Side-chain swaps in a minibinder for a Brevibacillus SCP2 protein

The target is an SCP2 sterol-binding domain-containing protein from Brevibacillus, or possibly one domain of it.

Target sequence: MSEVEIALSKFIANTNSKPCEIAGFNAVYHITLQGKEVGEYEVIFANDRASYQRGFTLDAGCIVELSEADLLKWLNGQLNPAASIITGKLKIQGDMLFSIKLQTLLHTFQI

Starting design, a helical minibinder of 70 residues: DAEELKEELIRLVRRLLELLEDDEEAEIIKQFFEDMLEAAEEEEEDEEAYKEVIKFLKKFLEYYERIRSQ

In silico complex, binder last:
């Protein structure tokens, strides 16, 4: 497993350990890693559970583009996502509330 | 104009924080936008990023103010 996949798996496991935090939350995120040929991940919140997979299979409400290094920092609680957004390091298309929700989950689990 | 976008973003963020001032459940959202405000004062501008944030803030504030007026 890649470093990104390890970090995503940890985030998903932490989120599923507290399903009350995602109760009723249904969302699909597309994450594209800058400069990677195979850096496409889909994060899905549905049925009070979170999951991820490689590639894009569903329509996303939020599309996120950032470097692999920044994604690892974000998943490890070391990225300032607000600053990254306005400097263009973290590109977001779609509903920004989904991005704030992601930050809330990451903050809760401090991974 | 980059300066106009920056001033508009700052104004909208401050407006949002004012509306959320007494909302204890919005603590993480308030911190997110407080961090954004600080970064807007210190960091290099990305005009497209500013436009996207401004678009979001306008929609969010319009929704929130509509609910309060009902």
């Amino acid at each position: 497993m890649s470093e990104v996949e390890i970090a995503l798996s940890k985030f998903i496991a932490n989120t599923n350990s507290k399903p009350c935090e995602i109760a009723g939350f249904n969302a699909v995120y597309h994450i594209t890693l800058q400069g990677k040929e195979v850096g496409e991940y889909e994060v899905i919140f549905a049925n009070d559970r979170a999951s991820y997979q490689r590639g894009f299979t569903l329509d996303a409400g939020c599309i996120v583009e950032l470097s692999e290094a920044d994604l690892l920092k974000w998943l490890n609680g070391q990225l300032n996502p607000a600053a990254s957004i306005i400097t263009g390091k973290l590109k977001i298309q779609g509903d920004m509330l989904f991005s704030i929700k992601l930050q809330t989950l990451l903050h809760t689990f401090q991974i | 104009d980059a300066e106009e976008l920056k001033e508009e973003l700052i104004r909208l963020v401050r407006r949002l924080l004012e509306l959320l001032e007494d909302d204890e459940e919005a603590e993480i959202i308030k911190q997110f936008f407080e961090d954004m405000l600080e970064a807007a004062e210190e960091e290099e501008e990305d005009e497209e990023a500013y436009k996207e944030v401004i678009k979001f803030l306008k929609k969010f504030l319009e929704y929130y103010e509509r609910i309060r007026s009902q």

The site on the target is mostly helical and largely nonpolar. One stretch includes Pro81, Ala82, Ile85 and Ile86, and another includes Met96, Leu97, Ile100, Thr104 and His107. The binder starts out facing them with helices 2 and 3 and the loop between.

All structures and binding effects described here come from computational prediction, and none has been measured. Each mutant is made from the working design, meaning the best so far, and is compared with it. A swap is carried forward only where stated.

1. What does K59R, in the binder's helix 3, do? Result: Predicted binding is unchanged. Neither lysine nor arginine makes lasting contact with the target, and both are positively charged, so the interface probably sees little difference.

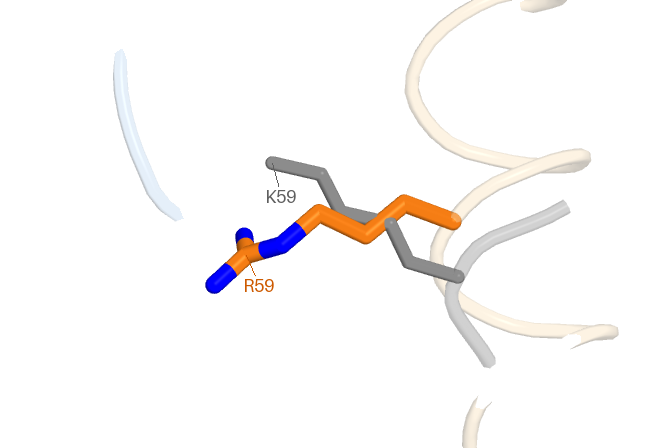
The K59R swap, with the old side chain in gray and the new in orange; target residues, blue in close-ups, are too distant to appear here. Here and below, any dashes link polar atoms that lie close in one sampled model; a bond that most other predictions lack is treated as absent in the text.

2. How does F32H in helix 2 fare? Result: The swap is predicted to destabilize the complex. The binder's Phe32 rests against the target's Pro81, Ala82, Ile85 and Ile100, while histidine trades that packing for a hydrogen bond to target Gln103. Binder residues Phe33 and Asp46 lose contacts too. A polar bond seems a poor substitute for covering this nonpolar patch.

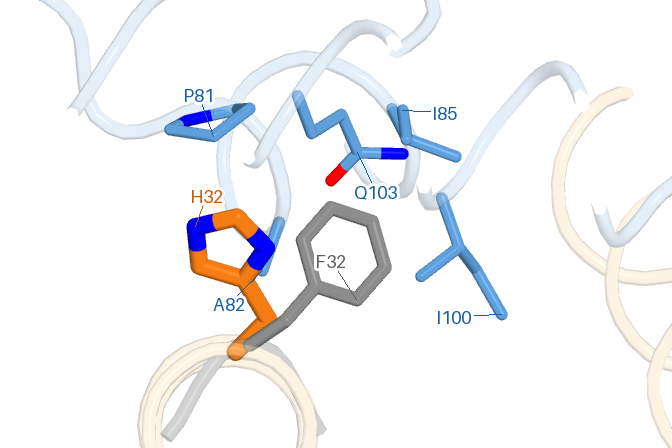
F32H with target residues Pro81, Ala82, Ile85, Ile100 and Gln103.

3. What happens with M36N, a turn further along helix 2? Result: Predicted binding is sharply reduced. The binder's Met36 lies against the target's Ala82 and Ile86, but the mutant cannot be placed reliably on the target. Asparagine is shorter and polar, and probably cannot fill the same hydrophobic space.

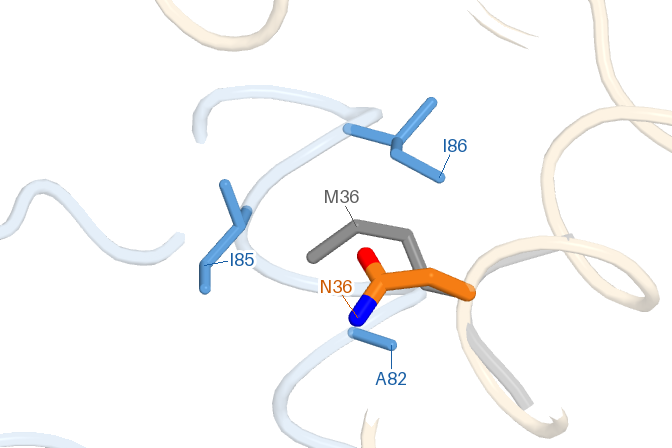
M36N beside the target's Ala82, Ile85 and Ile86.

4. Does E43H, in the loop after helix 2, make a difference? Result: Predicted binding stays about the same. Histidine touches the target's Thr87, as glutamate does. The backbone hydrogen bond between binder Asp46 and target Ile86 disappears at no evident cost.

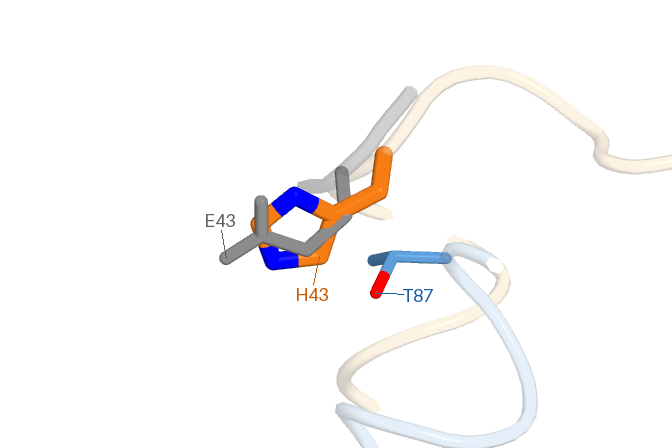
E43H next to target Thr87.

5. What about D46P in the same loop? Result: The swap is predicted neither to stabilize nor to destabilize the complex. Proline, lacking an amide hydrogen, gives up the backbone bond to target Ile86 and also loses touch with Gly88. Binder Ala49 leaves Ile86, while binder Asp35 gains a hydrogen bond to target Asn80. Either these changes offset each other or the lost contacts matter little.

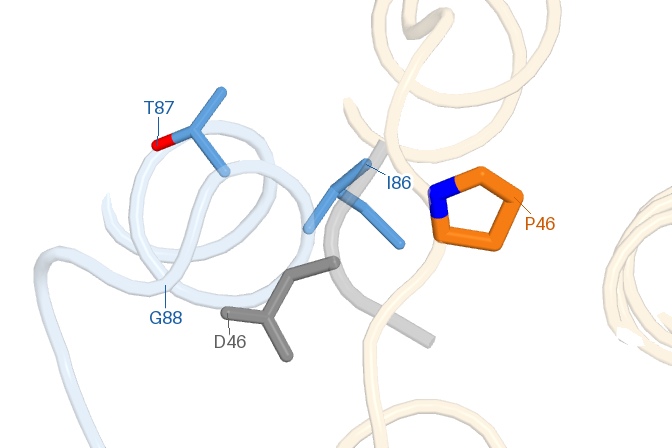
D46P with the target's Ile86, Thr87 and Gly88.

6. How does the complex respond to F33I in helix 2? Result: Predicted binding is reduced. The binder's Phe33 leans on the target's Ile100, and with isoleucine no dependable arrangement of the complex emerges. Both side chains are hydrophobic, so the ring's reach or flat shape may be what counts.

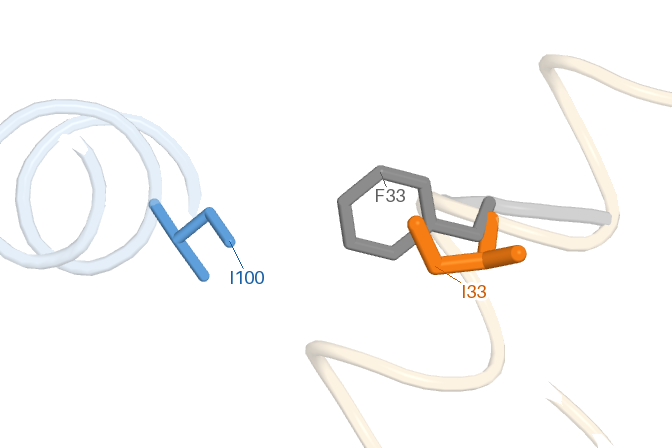
F33I beside target Ile100.

7. What is the effect of D35E in helix 2? Result: There is no appreciable change in predicted binding. Glutamate keeps the negative charge and the contact with target Asn80, and there appears to be room for its extra length.

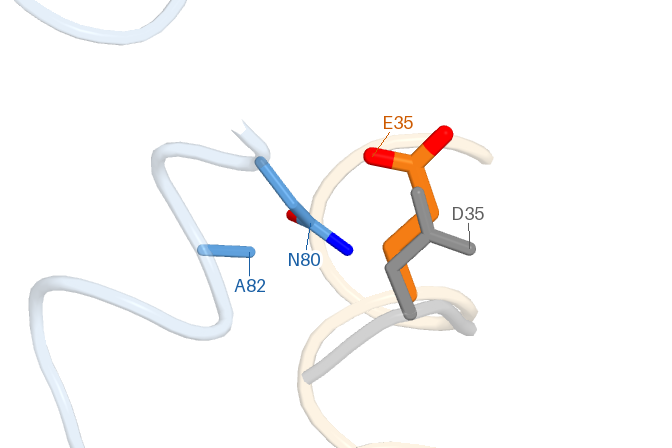
D35E with target residues Asn80 and Ala82.

8. And the same exchange in the loop, D46E? Result: Predicted binding holds level. Glutamate retains the backbone hydrogen bond to target Ile86 and the contact with Gly88, and also reaches target Thr87. That added touch seems to contribute little.

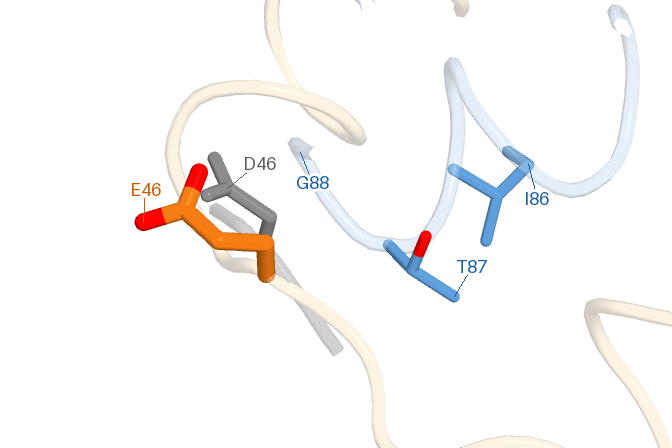
D46E near the target's Ile86, Thr87 and Gly88.

9. What follows from F56Y in helix 3? Result: The swap is predicted to stabilize the complex, and this mutant becomes the working design. The binder's Phe56 sits against the target's Met96 and Leu97. Tyrosine stays on Met96 and forms a hydrogen bond to the backbone of target Gly94. Its hydroxyl plausibly anchors the ring well enough to outweigh losing Leu97, along with the contact between binder Val53 and Met96.

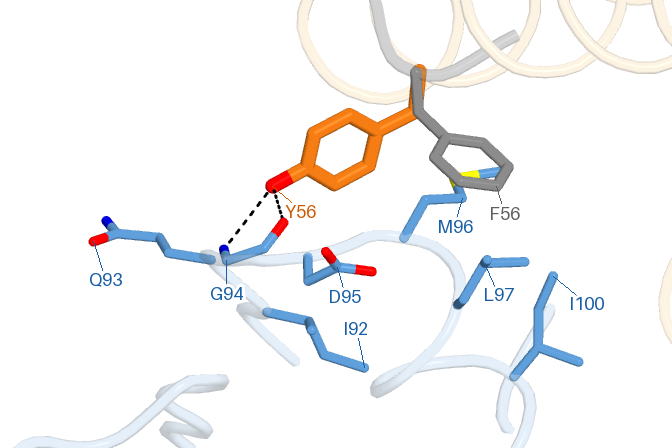
F56Y among target residues including Gly94, Met96 and Leu97.

10. What does an added hydroxyl do in helix 2, with F32Y? Result: Predicted binding is reduced. In the working design, Phe32 covers the target's Pro81, Ala82 and Ile85. Tyrosine keeps Pro81 and Ala82 but meets Ile100 in place of Ile85. Taken with F32H, this suggests that the patch prefers a wholly nonpolar ring.

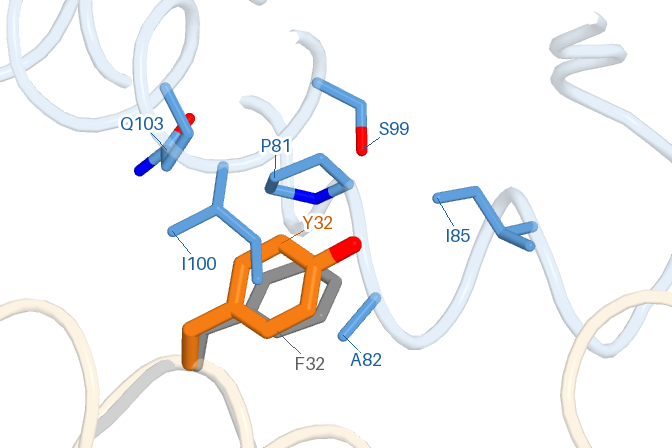
F32Y with target residues including Pro81, Ala82, Ile85 and Ile100.

11. How does M36Q in helix 2 turn out? Result: It is predicted to destabilize the complex severely. Methionine's packing against target Ala82 and Ile86 gives way to a complex with no trustworthy geometry. Glutamine is close to methionine in length, so polarity is the likelier problem shared with asparagine.

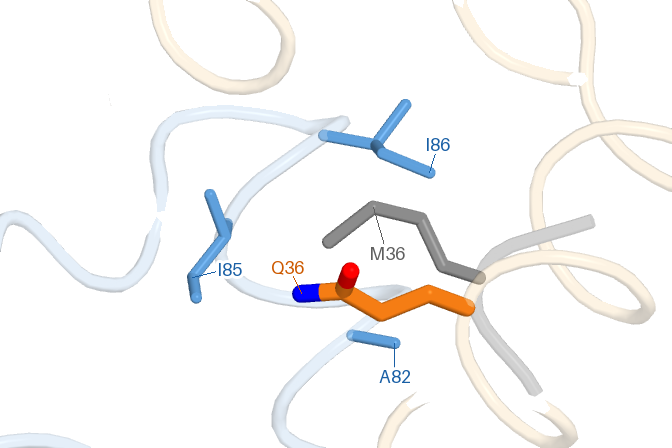
M36Q facing the target's Ala82, Ile85 and Ile86.

12. Does reversing a loop charge with E44R matter? Result: Predicted binding is essentially unchanged. Glutamate only grazes target Thr87, and arginine finds no regular partner. Elsewhere, binder Leu9, Val53 and Tyr56 gain contacts while Asp46 and Ala49 lose some, with no apparent net effect.

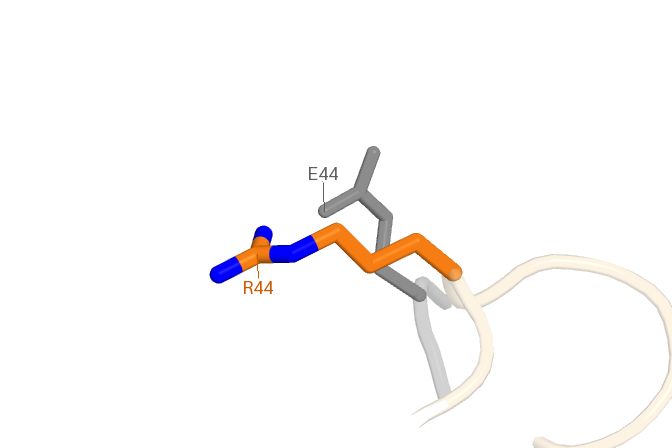
E44R, with no target residue near enough to draw.

13. What comes of F60A in helix 3? Result: Predicted binding is improved, and the swap joins F56Y in the working design. The binder's Phe60 spans the target's Met96, Leu97 and Ile100, whereas alanine reaches only Met96. However, binder Leu9 now meets target Ile86, and binder Val53 meets Ile85 and Ile86, although binder Asp46 and Ala49 lose contacts. Removing the bulky ring may let the helices settle better against the target.

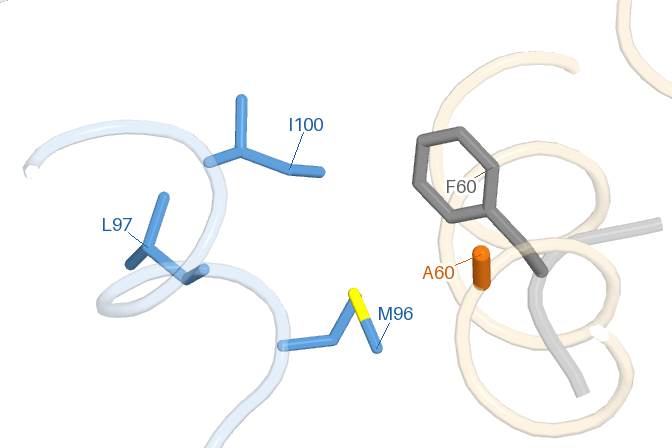
F60A with the target's Met96, Leu97 and Ile100.

14. What does Y63T, further along helix 3, bring? Result: The complex is predicted to be destabilized. The binder's Tyr63 lies across target Met96, Leu97 and Ile100, the same residues that Phe60 covers before its removal. Threonine touches only Leu97 and is probably too small to shield this nonpolar surface.

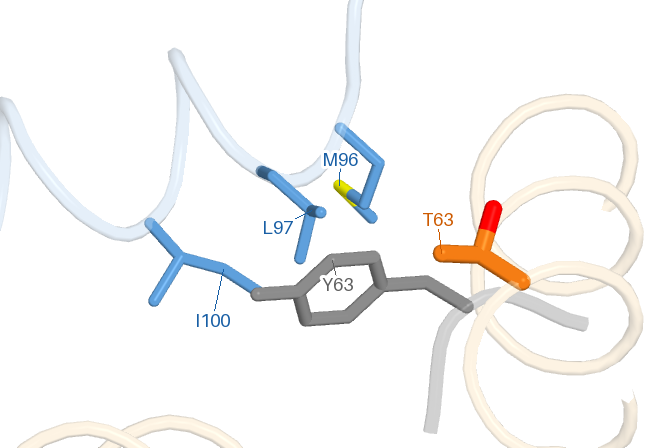
Y63T beside target residues Met96, Leu97 and Ile100.

15. How about Y50S, early in helix 3? Result: Predicted binding is much as before. Serine gives up tyrosine's contact with target Ile86, and binder Tyr56 parts from target Ile92. Other binder side chains still surround Ile86, which may make this ring dispensable.

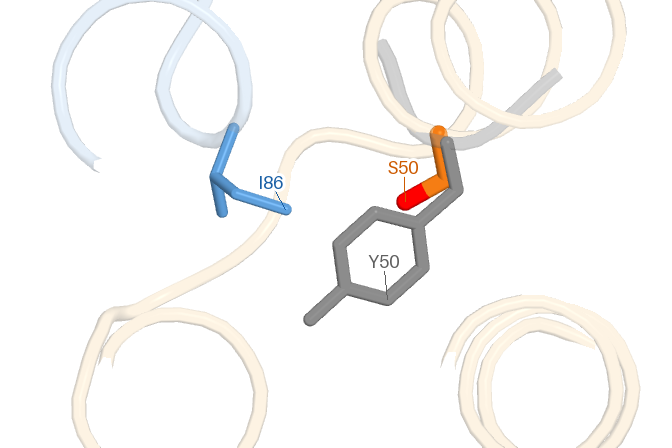
Y50S next to target Ile86.

16. Where does A60G in helix 3 lead? Result: Predicted binding is greatly reduced. Alanine's methyl group rests on target Met96, which glycine scarcely reaches. Binder Phe33 picks up Met96, but binder Tyr63 loses it, Val53 leaves target Ile86, and Tyr56 loses the hydrogen bond it now makes to target Gln103. Glycine may both leave a gap and loosen the helix, making alanine the best fit of the residues tried here.

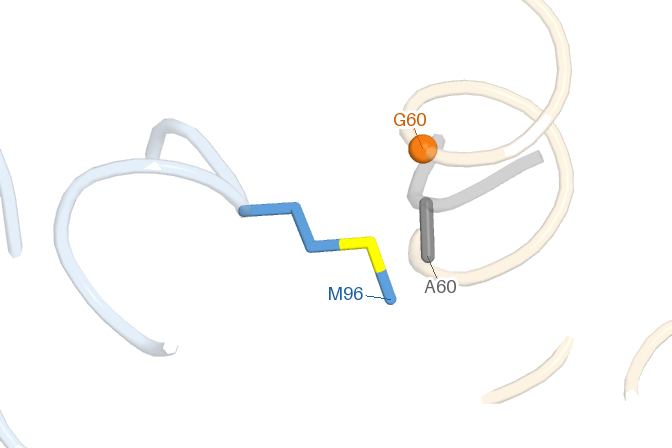
A60G with target Met96.

17. What is the outcome of I28Y in helix 2? Result: The swap is predicted to destabilize the complex. The binder's Ile28 nestles against the target's Thr104 and His107. Tyrosine keeps His107 but shifts from Thr104 to Gln103, and binder Tyr50 comes away from target Ile86. The long ring perhaps fits less well than a compact, branched side chain.

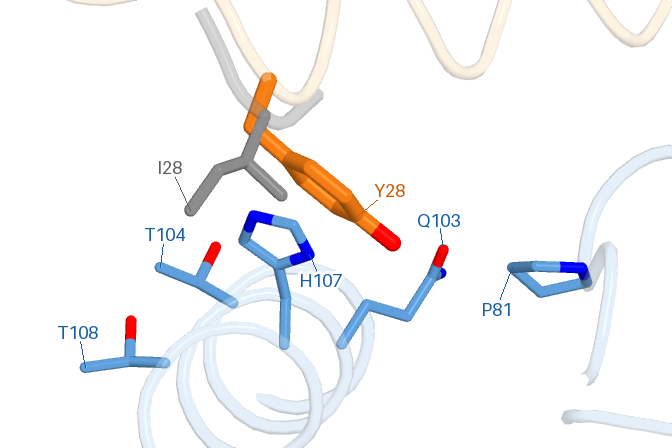
I28Y among target residues including Gln103, Thr104 and His107.

18. How does A49Q, near the start of helix 3, affect the complex? Result: Predicted binding is improved, so the working design now carries A49Q, F56Y and F60A. Alanine only brushes the target's Ile86, Thr87 and Gly88. Glutamine forms hydrogen bonds to the backbone of target Ile85 and Ile86 and lies against Thr87, probably satisfying polar groups exposed at the end of that helix. Binder Tyr56 also gains contact with Ile85, while binder Tyr50 leaves Ile86.

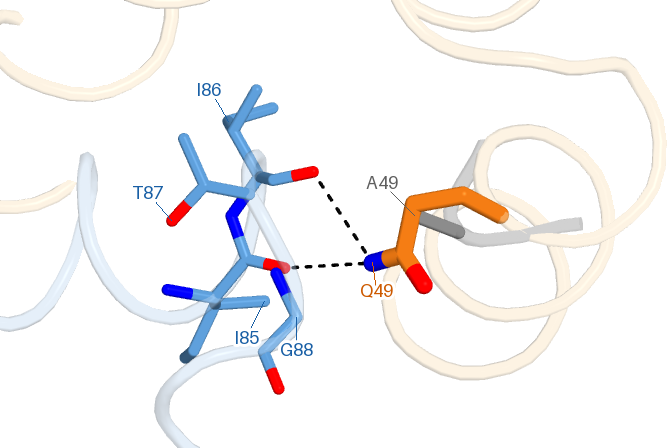
A49Q with the target's Ile85, Ile86, Thr87 and Gly88.

19. What happens with L9W in helix 1? Result: It is predicted to destabilize the complex strongly. Tryptophan touches target Ile86, as leucine does, but binder Ala39 loses target Ala83 and Ile86, and binder Glu43 also loses Ile86. A hydrogen bond from binder Asp35 to target Asn80 and new packing of binder Gln49 against Ile86 do not compensate. The large indole may wedge the end of helix 2 away from the target.

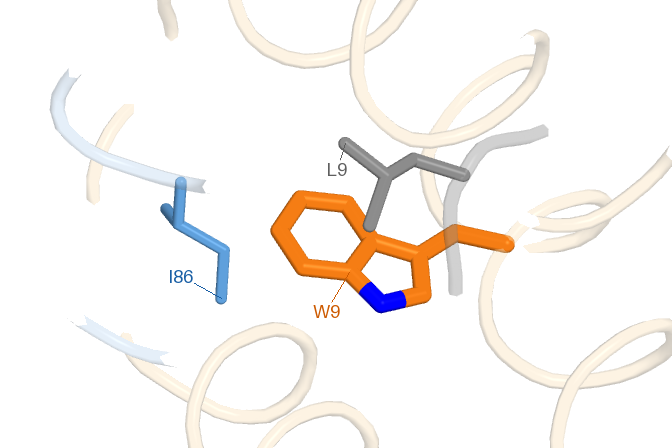
L9W beside target Ile86.

The best design overall combines A49Q, F56Y and F60A. Its predicted binding is greatly improved over the starting design, and its interface is modelled with confidence.

Final sequence: DAEELKEELIRLVRRLLELLEDDEEAEIIKQFFEDMLEAAEEEEEDEEQYKEVIKYLKKALEYYERIRSQ

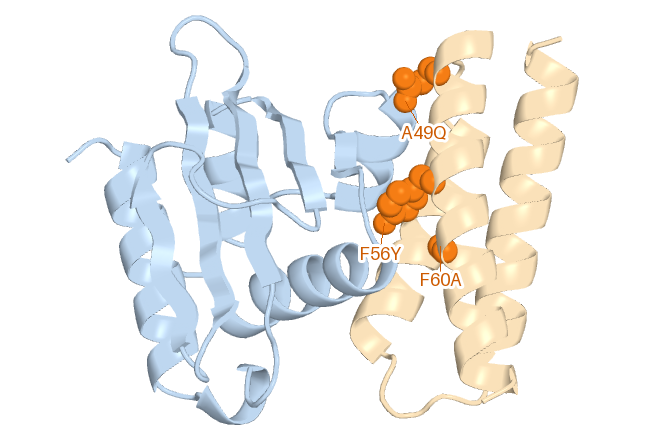
The whole final complex, with the target in pale blue, the binder in pale orange and the side chains that differ from the start as orange spheres.

What does this target want from a binder? The predictions favor a hydrophobic center, with the binder's Phe32 and Met36 covering the target's Pro81, Ala82, Ile85 and Ile86, and binder Leu9, Ala39 and Val53 closing around Ile86. Opposite the target's Met96, Leu97 and Ile100, they favor a small alanine at binder position 60 beside a broad ring at 63. Isoleucine is preferred to tyrosine at binder position 28, and phenylalanine to isoleucine at 33.

Polar groups are favored at particular spots around this center. In the final model, binder Gln49 bonds to the target backbone at Ile85 and Ile86, while binder Tyr56 lies against target Ile85 and Met96 and bonds to Ser99 and Gln103. The swaps tried in the binder's loop and at its positions 35, 50 and 59 matter little. On the binder, the predictions argue against polar side chains at 32 or 36, bulky rings at 9, 28 or 60, a short side chain at 63, and glycine at 60.